An aspartate on one helix of the target sits at the heart of this binding site, ringed by side chains from both chains of an antibody Fv. The target is a YkgJ family cysteine cluster protein from Planktothrix, possibly a single domain of it. All structures and binding outcomes here are computed predictions, not measurements.

The target sequence: MTTWLCIKQCGACCHLDPSERPELDQYLAPKDLQLYLSLVGEDGWCINFDSETKECKIYDQRPRFCRVESDIFQELYGIEASELNDFAIDCCQQQIEGVYGDSSPEIERFNQAVGYES

The starting Fv: VH: EVQLVESGGGLVQPGGSLRLSCAASGLTLSSYFMSWVRQAPGKGLEWVSVFYPTGSTDNADSVKGRFTISRDNSKNTLYLQMNSLRAEDTAVYYCARVGHLNLLDVWGQGTTVTVSS VL: DIQMTQSPSSLSASVGDRVTITCRASQSISHRLNWYQQKPGKAPKLLIYAGKKLQSGVPSRFSGSGSGTDFTLTISSLQPEDFAIYYCQEYYVFDPPVTFGPGTKVDIK

In silico complex, binder last:
Amino acid sequence: MTTWLCIKQCGACCHLDPSERPELDQYLAPKDLQLYLSLVGEDGWCINFDSETKECKIYDQRPRFCRVESDIFQELYGIEASELNDFAIDCCQQQIEGVYGDSSPEIERFNQAVGYES
Amino acid sequence: EVQLVESGGGLVQPGGSLRLSCAASGLTLSSYFMSWVRQAPGKGLEWVSVFYPTGSTDNADSVKGRFTISRDNSKNTLYLQMNSLRAEDTAVYYCARVGHLNLLDVWGQGTTVTVSS
Amino acid sequence: DIQMTQSPSSLSASVGDRVTITCRASQSISHRLNWYQQKPGKAPKLLIYAGKKLQSGVPSRFSGSGSGTDFTLTISSLQPEDFAIYYCQEYYVFDPPVTFGPGTKVDIK
Repeated sequence: MTTWLCIKQCGACCHLDPSERPELDQYLAPKDLQLYLSLVGEDGWCINFDSETKECKIYDQRPRFCRVESDIFQELYGIEASELNDFAIDCCQQQIEGVYGDSSPEIERFNQAVGYES
Repeated sequence: EVQLVESGGGLVQPGGSLRLSCAASGLTLSSYFMSWVRQAPGKGLEWVSVFYPTGSTDNADSVKGRFTISRDNSKNTLYLQMNSLRAEDTAVYYCARVGHLNLLDVWGQGTTVTVSS
Repeated sequence: DIQMTQSPSSLSASVGDRVTITCRASQSISHRLNWYQQKPGKAPKLLIYAGKKLQSGVPSRFSGSGSGTDFTLTISSLQPEDFAIYYCQEYYVFDPPVTFGPGTKVDIK
């Protein structure tokens, strides 16, 4: 029914501002946390975010916490392979809504692309 | 089969202490978020605490500083140390697995704590 | 701090009736609501997650709907085993669940 995918011209996952993620250190081990914080730009966006394309400049070499992959999500969040699709969709919806708003074109495009019916 | 079994409840006086246990079978506790949820007599459900896979913990404001959640991986057991108990802590205490989307998909049977003089 | 309310606080209905229970959040939570059933003397059981998704093993007479602030749990044809208290719970991904609704008691006539 629904299938997670990363839509073009979104970039919500690149909004890294730690002040909006108060539980970050409870999910990321120290090495991953140091890498995460090193990527946060002065405006809260990832230093690898391209504001013109709204995409990651290093998409194919993203850190592990930026990847929607079964093994990674199980390690970081305790998510089983059968739960990955639903979890990833909900994570993206939450992030897109937080960055762009609940009625934004971005959330509408994402929902349509993944087959989510409200 | 996945099971969570709570124990350690009982009658205790105000100001006393009690340690609850949650023994797990059919799952490895270190792979999952685990939570304690309580229910006072005739009342609704109240989240109490959570143990993260990373080893981090968090407690509800109503019990912060008095309750400590912990885990013993070698025994596959979750604990709730309750100190400075008050009458309002009287409840059935449930251990639960926190699944994706913060849903509580596996629950124990509960253990009853009564705080009374 | 999100406050959750449920209505009605209790109801009585006959076997076969369509039953509707409402949950309201103090601010928009999009679709992020779970429903639990608790039978007398038992632990709660997850019914519906993410507003409308049916948990495995839950009968199809249960359904969830709504988004934003107003959510509904519907039992299309009430059965004797549906005598229980029903709780909603809001969630935010990566935060512990912090707020349950106060519950709705369903009695079978």

Numbering runs sequentially along each chain rather than by an antibody scheme. Binder residues always carry VH or VL, and residues without a prefix belong to the target.

That aspartate is Asp90. At the start it forms a salt bridge with VL Arg32, hydrogen bonds with VL His31 and VL Tyr91, and lies against VH Leu101. VL Val93 and VL Phe94 share a patch around Phe87 and Cys91, while CDR-H2 meets Gln26 and Tyr27. Each design is made from the best one so far, called the parent, and compared with it.

What is the predicted effect of VH S56N + VL D95S on binding? Improvement. VH Ser56 only rests against Gln26, whereas the longer asparagine keeps that contact and hydrogen bonds to the backbone of Asp25 and Gln26. VL position 95 grazes Glu23 and Tyr27 both before and after, but serine removes a negative charge near the glutamate. Elsewhere, VH Asp58 no longer sits close to Glu23, and VL Arg32 loses its salt bridge to Asp90. Either change could supply the gain, and both carry forward in the new parent.

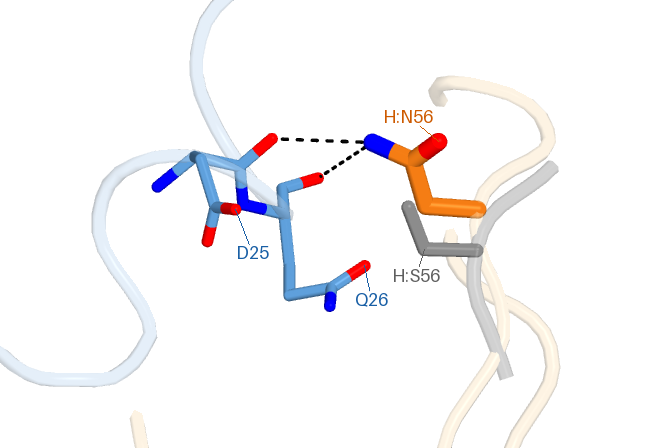
VH S56N beside Asp25 and Gln26, with the old side chain in gray, the new one in orange and target residues in blue. Throughout, dashed lines are the polar contacts of just the one model drawn; the text follows the consensus of the predictions, so the two can differ.

Can you order VH H100Y without worrying about losing binding? No, binding is predicted to drop. In the parent, VH His100 of CDR-H3 lies against Glu83 and Phe87 and hydrogen bonds to Glu83. Tyrosine keeps the packing and reaches Ile79, but loses the bond, and VH Asp58 again comes near Glu23. The polar contact seems to be worth more than the extra surface.

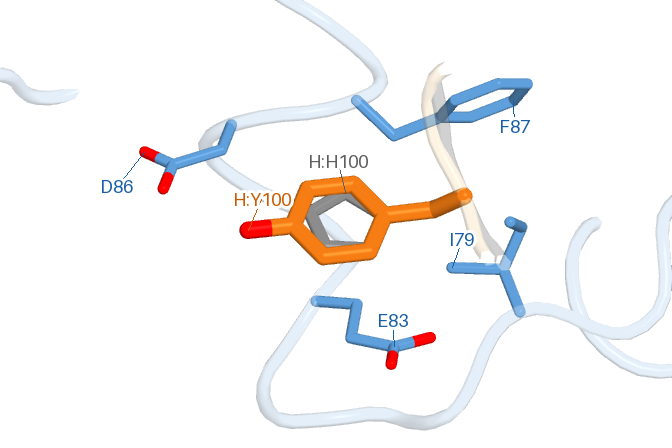
VH H100Y with target residues Ile79, Glu83, Asp86 and Phe87.

True or false: with VH L101D, the Fv is expected to bind less well than the parent? True, and by a wide margin. VH Leu101 covers Phe87 and Asp90. Aspartate gives up the phenyl ring and sets its carboxylate beside that of Asp90. It probably pays both for lost hydrophobic contact and for charge repulsion.

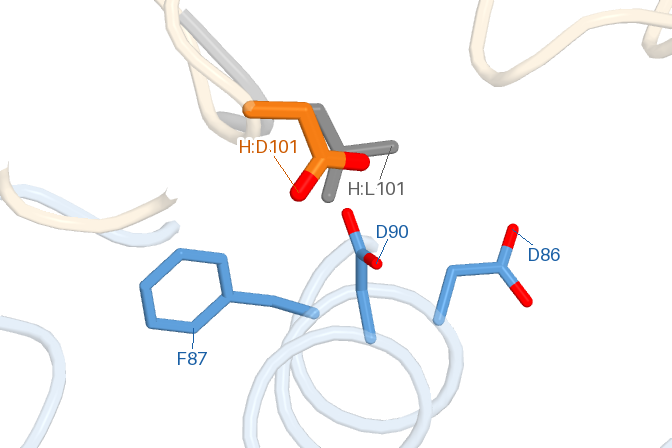
VH L101D with target residues Asp86, Phe87 and Asp90.

How does VH P53R + VL Y91T compare with the parent in predicted affinity? It falls far short. No reliable bound arrangement emerges, so only the old contacts can guide us. VH Pro53 hardly meets Tyr77, though its ring may help shape CDR-H2. VL Tyr91 packs and hydrogen bonds against Asp90, which a short threonine may be unable to reach. The loss cannot be assigned to either change.

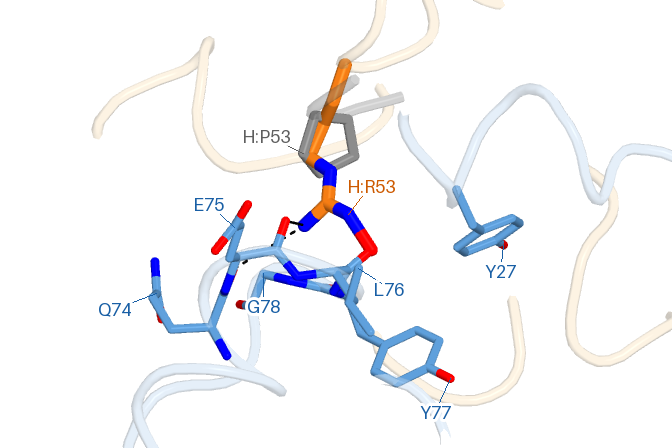
VH P53R near target residues Tyr27, Leu76, Tyr77 and Gly78.

What verdict sums up the predicted effect of VH F33Y + VL Y92K? None, or close to it. In CDR-H1, tyrosine sits against Tyr27 and Tyr77 just as phenylalanine does. VL Tyr92 rests on Gln94, which the lysine only brushes. Meanwhile VL Arg32 regains its salt bridge to Asp90 and bonds to that residue's backbone, while VL Tyr91 stops packing there. Gains and losses may cancel, and the parent stays.

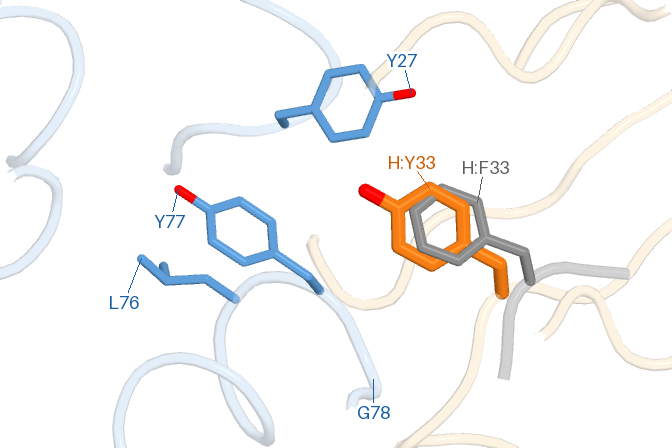
VH F33Y with target residues Tyr27, Leu76, Tyr77 and Gly78.

Is VH T54Y + VL S30G safe to order if you want to keep binding? No, a large drop is predicted. VH Thr54 hydrogen bonds to the backbone of Gln26. Tyrosine lies against Gln26 and Tyr27 without that bond, and neighboring VH Asn56 loses its backbone bonds too. Glycine removes the hydroxyl through which VL Ser30 holds Glu97. New packing of VH His100 on Ile79 and VL His31 on Tyr116 apparently cannot offset the polar losses in both chains.

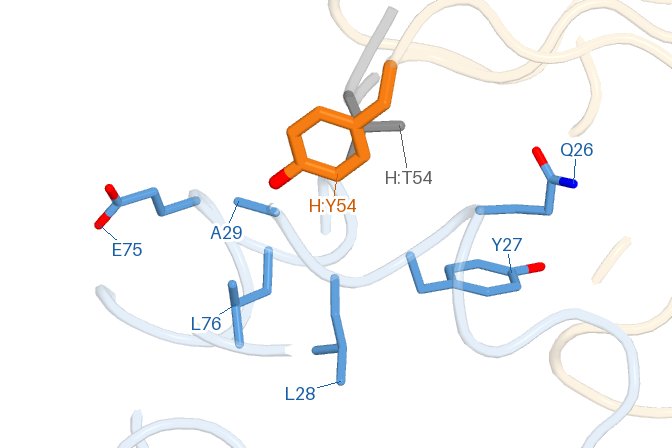
VH T54Y near target residues Gln26, Tyr27, Leu28 and Ala29.

True or false: VH F33Y + VH H100Y is predicted to weaken binding? True, it binds less well in the model. VH Tyr33 again keeps the contacts with Tyr27 and Tyr77. VH Tyr100 touches Glu83, Asp86 and Phe87 but lacks the histidine's bond to Glu83, and VH Asp58 is once more near Glu23. Since VH H100Y alone also declines, it is the likelier cause.

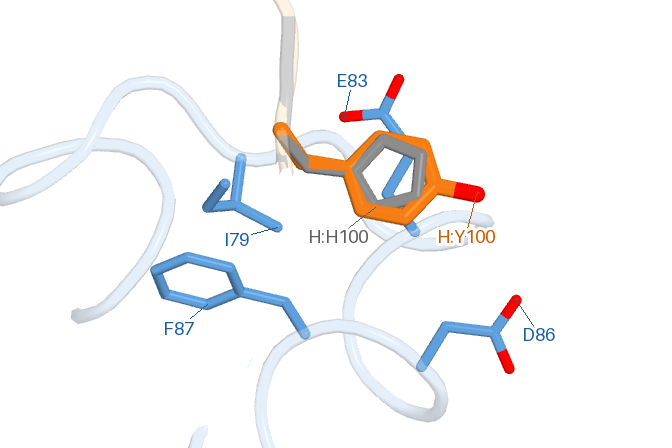
VH H100Y with Ile79, Glu83, Asp86 and Phe87 of the target.

Where does VH T54Y + VL R32Y stand against the parent in computed affinity? Far below it, with no dependable model of the complex. In the parent, VL Arg32 of CDR-L1 forms a salt bridge with Glu97 and both packs and hydrogen bonds with Gln94. Tyrosine cannot supply that positive charge. However, VH T54Y also removes the threonine that holds the Gln26 backbone, so either change could be responsible.

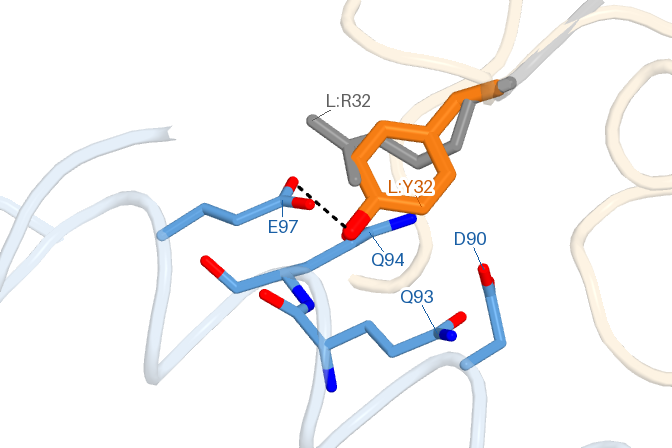
VL R32Y with target residues Asp90, Gln93, Gln94 and Glu97.

What is VH H100P expected to do to binding? Weaken it. Proline touches Ile79, Glu83 and Phe87, as tyrosine does when introduced alone, and likewise makes no hydrogen bond to Glu83. It may also constrain the loop. A small replacement and a large one now share the same deficit, which suggests that histidine's polar ring matters more than size.

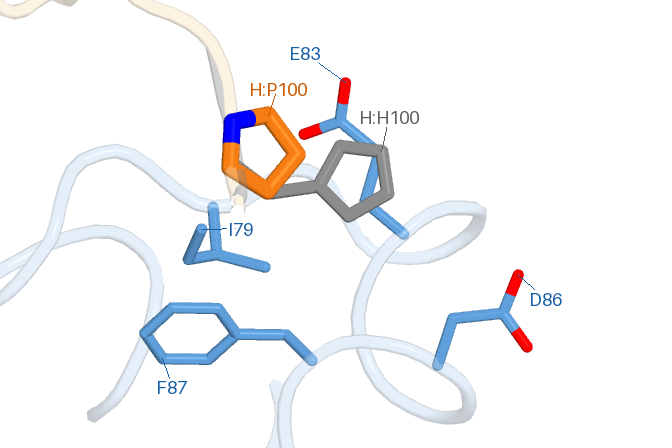
VH H100P with target residues Ile79, Glu83, Asp86 and Phe87.

Could you order VH Y52D + VL K52E and expect binding to hold? No, it is predicted to fall sharply, and the Fv finds no convincing position on the target. VH Tyr52 normally lies across Gln26 and Tyr27, and VL Lys52 hydrogen bonds to the backbone of Glu117. The changes remove a ring and a positive charge, and put carboxylates near Glu23 and Glu117. Repulsion is plausible at both places, but their shares are unknown.

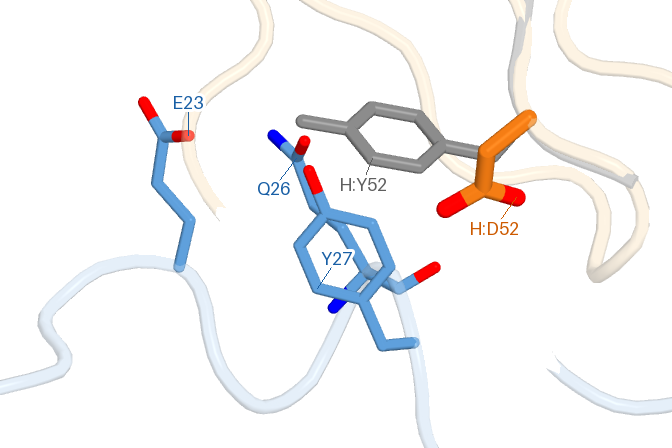
VH Y52D with target residues Glu23, Gln26 and Tyr27.

True or false: VL H31K + VL Y92L leaves the modelled binding weaker than the parent's? True, much weaker, and the bound geometry becomes uncertain. VL His31 hydrogen bonds to Asp90 and Gln93, and VL Tyr92 rests on Gln94. Lysine suits an acidic surface in principle, but may not reproduce the geometry of a compact ring. The earlier design with VL Lys92 holds steady, which hints at the histidine as the costlier loss without proving it.

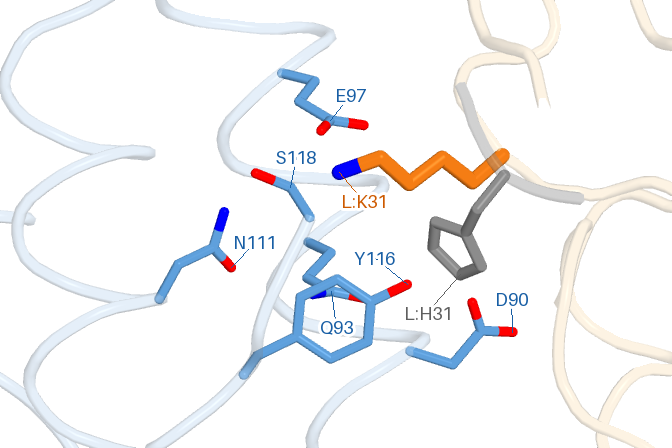
VL H31K near target residues Asp90, Gln93, Glu97 and Tyr116.

How does the predicted affinity of VH N56D measure up to the parent's? It falls far short, and no trustworthy placement remains. Aspartate has nearly the shape of VH Asn56, but lacks the amide group that can donate hydrogen bonds to the backbone of Asp25 and Gln26. It also brings a negative charge toward Asp25. The starting serine docks without those bonds, so charge is probably a large part of the penalty.

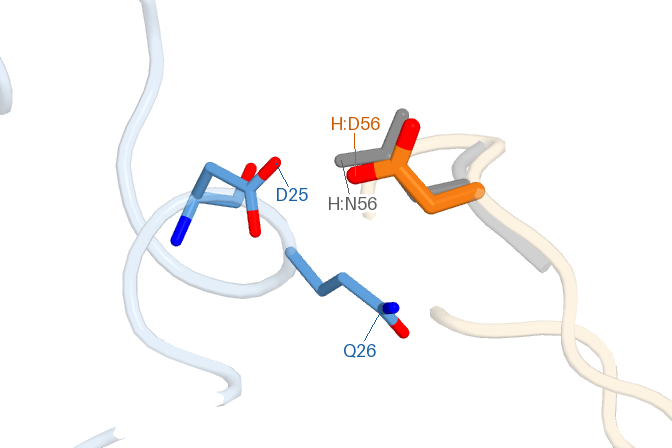
VH N56D beside target residues Asp25 and Gln26.

Which word describes the predicted consequence of VH S31A + VL R32G? Decline, and a steep one, with no settled pose to inspect. VH Ser31 only skims Gly78, so alanine has little contact to lose. Glycine removes the whole side chain that ties VL Arg32 to Gln94 and Glu97. Both designs lacking this arginine fare very poorly, which suggests that it matters, although each carries a second change.

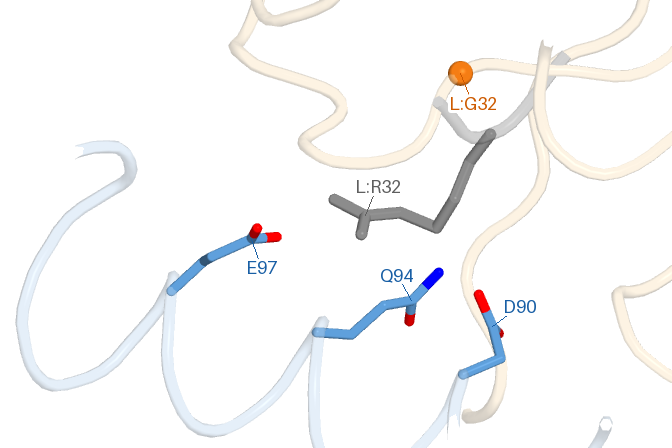
VL R32G with target residues Asp90, Gln94 and Glu97.

Can you order VH D58N + VL V93I without fear of losing binding? Yes, binding is predicted to improve. VH Asp58 has no stable target contact in the parent, whereas the neutral asparagine hydrogen bonds to Glu23, and VH Tyr52 now does so too. VL Ile93 keeps the valine's contacts with Phe87, Asp90, Cys91 and Gln94, including the backbone bond to Gln94. Relief of repulsion and a snugger hydrophobic fit could each contribute. Both changes carry forward in the new parent.

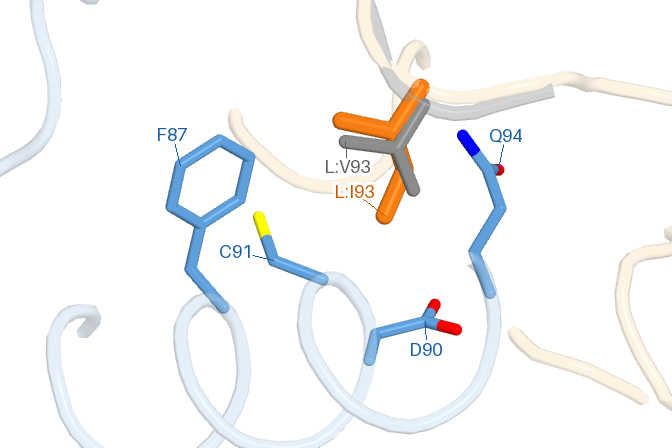
VL V93I with target residues Phe87, Asp90, Cys91 and Gln94.

True or false: VL S30F + VL Y91R is expected to bind less well than this parent? True, far less well, and the complex cannot be modelled with confidence. VL Ser30 hydrogen bonds to Glu97, and VL Tyr91 to Asp90. Phenylalanine offers bulk without a donor. Arginine could pair with Asp90, but may crowd a spot already close to VL Arg32. Each position has now been altered in two poor designs, though never alone.

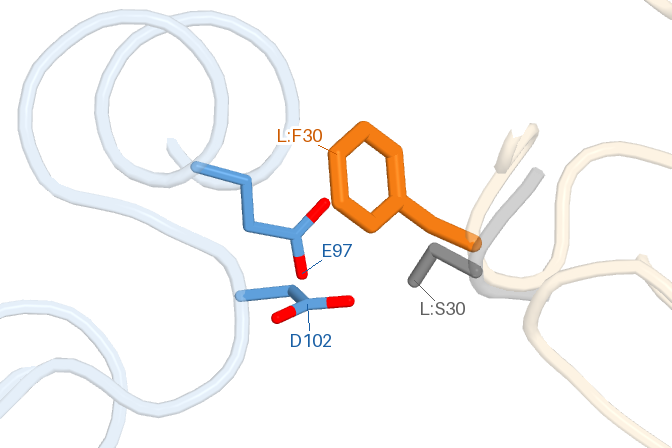
VL S30F with target residues Glu97 and Asp102.

How does VH Y52Q + VL Y92N compare with the parent in modelled affinity? It falls short. VH Gln52 stays against Gln26 and bonds to its backbone, but gives up the tyrosine's contacts with Tyr27 and Glu23. VL Asn92 trades packing against Gln94 for a hydrogen bond. Elsewhere, VH Asn58 settles against Gln26 and VL Phe94 loses Phe87. The new polar contacts seem not to repay the lost aromatic surface.

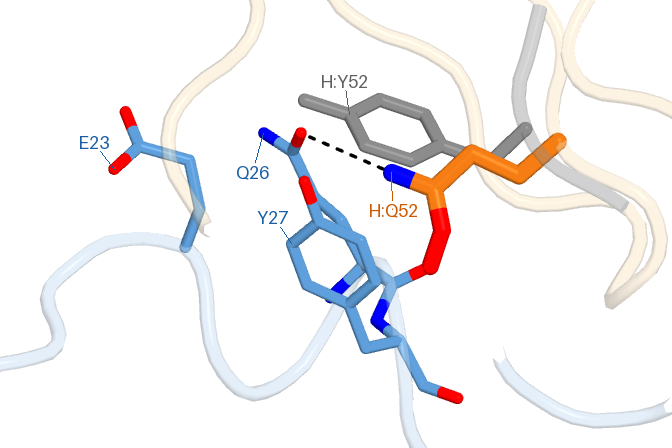
VH Y52Q with target residues Glu23, Gln26 and Tyr27.

What is the predicted effect of VL P96M? Improvement. VL Pro96 in CDR-L3 simply rests against Glu23. Methionine lays its side chain against Tyr27 and hydrogen bonds to Glu23 through its backbone, plausibly using the NH that proline lacks. VL Ser95 also gains a bond to Glu23, while VH Asn58 loses its own. This single change earns the credit and is kept.

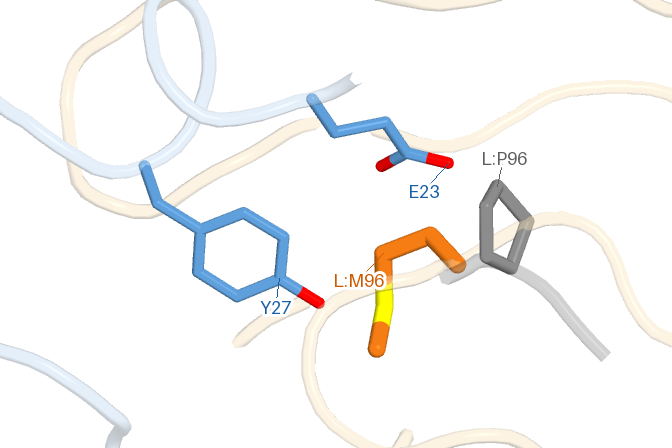
VL P96M with target residues Glu23 and Tyr27.

The best design overall carries VH S56N + VH D58N + VL V93I + VL D95S + VL P96M. It is predicted to bind far better than the starting Fv, with a confidently modelled interface.

Its sequence: VH: EVQLVESGGGLVQPGGSLRLSCAASGLTLSSYFMSWVRQAPGKGLEWVSVFYPTGNTNNADSVKGRFTISRDNSKNTLYLQMNSLRAEDTAVYYCARVGHLNLLDVWGQGTTVTVSS VL: DIQMTQSPSSLSASVGDRVTITCRASQSISHRLNWYQQKPGKAPKLLIYAGKKLQSGVPSRFSGSGSGTDFTLTISSLQPEDFAIYYCQEYYIFSMPVTFGPGTKVDIK

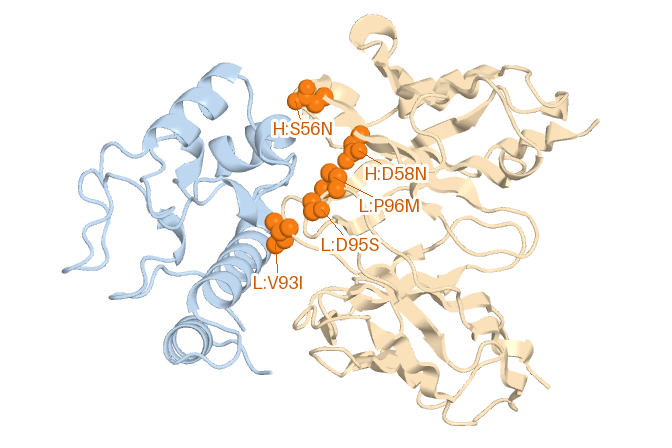
The final complex, with the target in pale blue, the binder in pale orange and side chains that differ from the start as orange spheres.

What does this target want from a binder? The predictions favor neutral hydrogen-bonding groups along the stretch from Glu23 to Gln26, such as VH Thr54, VH Asn56, VH Asn58 and VL Ser95, together with an available backbone NH at VL position 96. Around Tyr27, Tyr77, Phe87 and Cys91, they favor aromatic or aliphatic cover from VH Phe33, VH Tyr52, VH Leu101, VL Ile93, VL Phe94 and VL Met96. Histidine is preferred to tyrosine or proline at VH position 100, although its bond to Glu83 is absent from the final model.

On the helix running from Asp90 to Glu97, the predictions favor keeping the donors VL Ser30, VL His31 and VL Tyr91 and the positive charge of VL Arg32, with the caution that these are only tested in paired changes. Above all, they argue against adding carboxylates opposite this acidic surface, most clearly at VH positions 56 and 101, and against trading a well-placed hydrogen bond for bulk.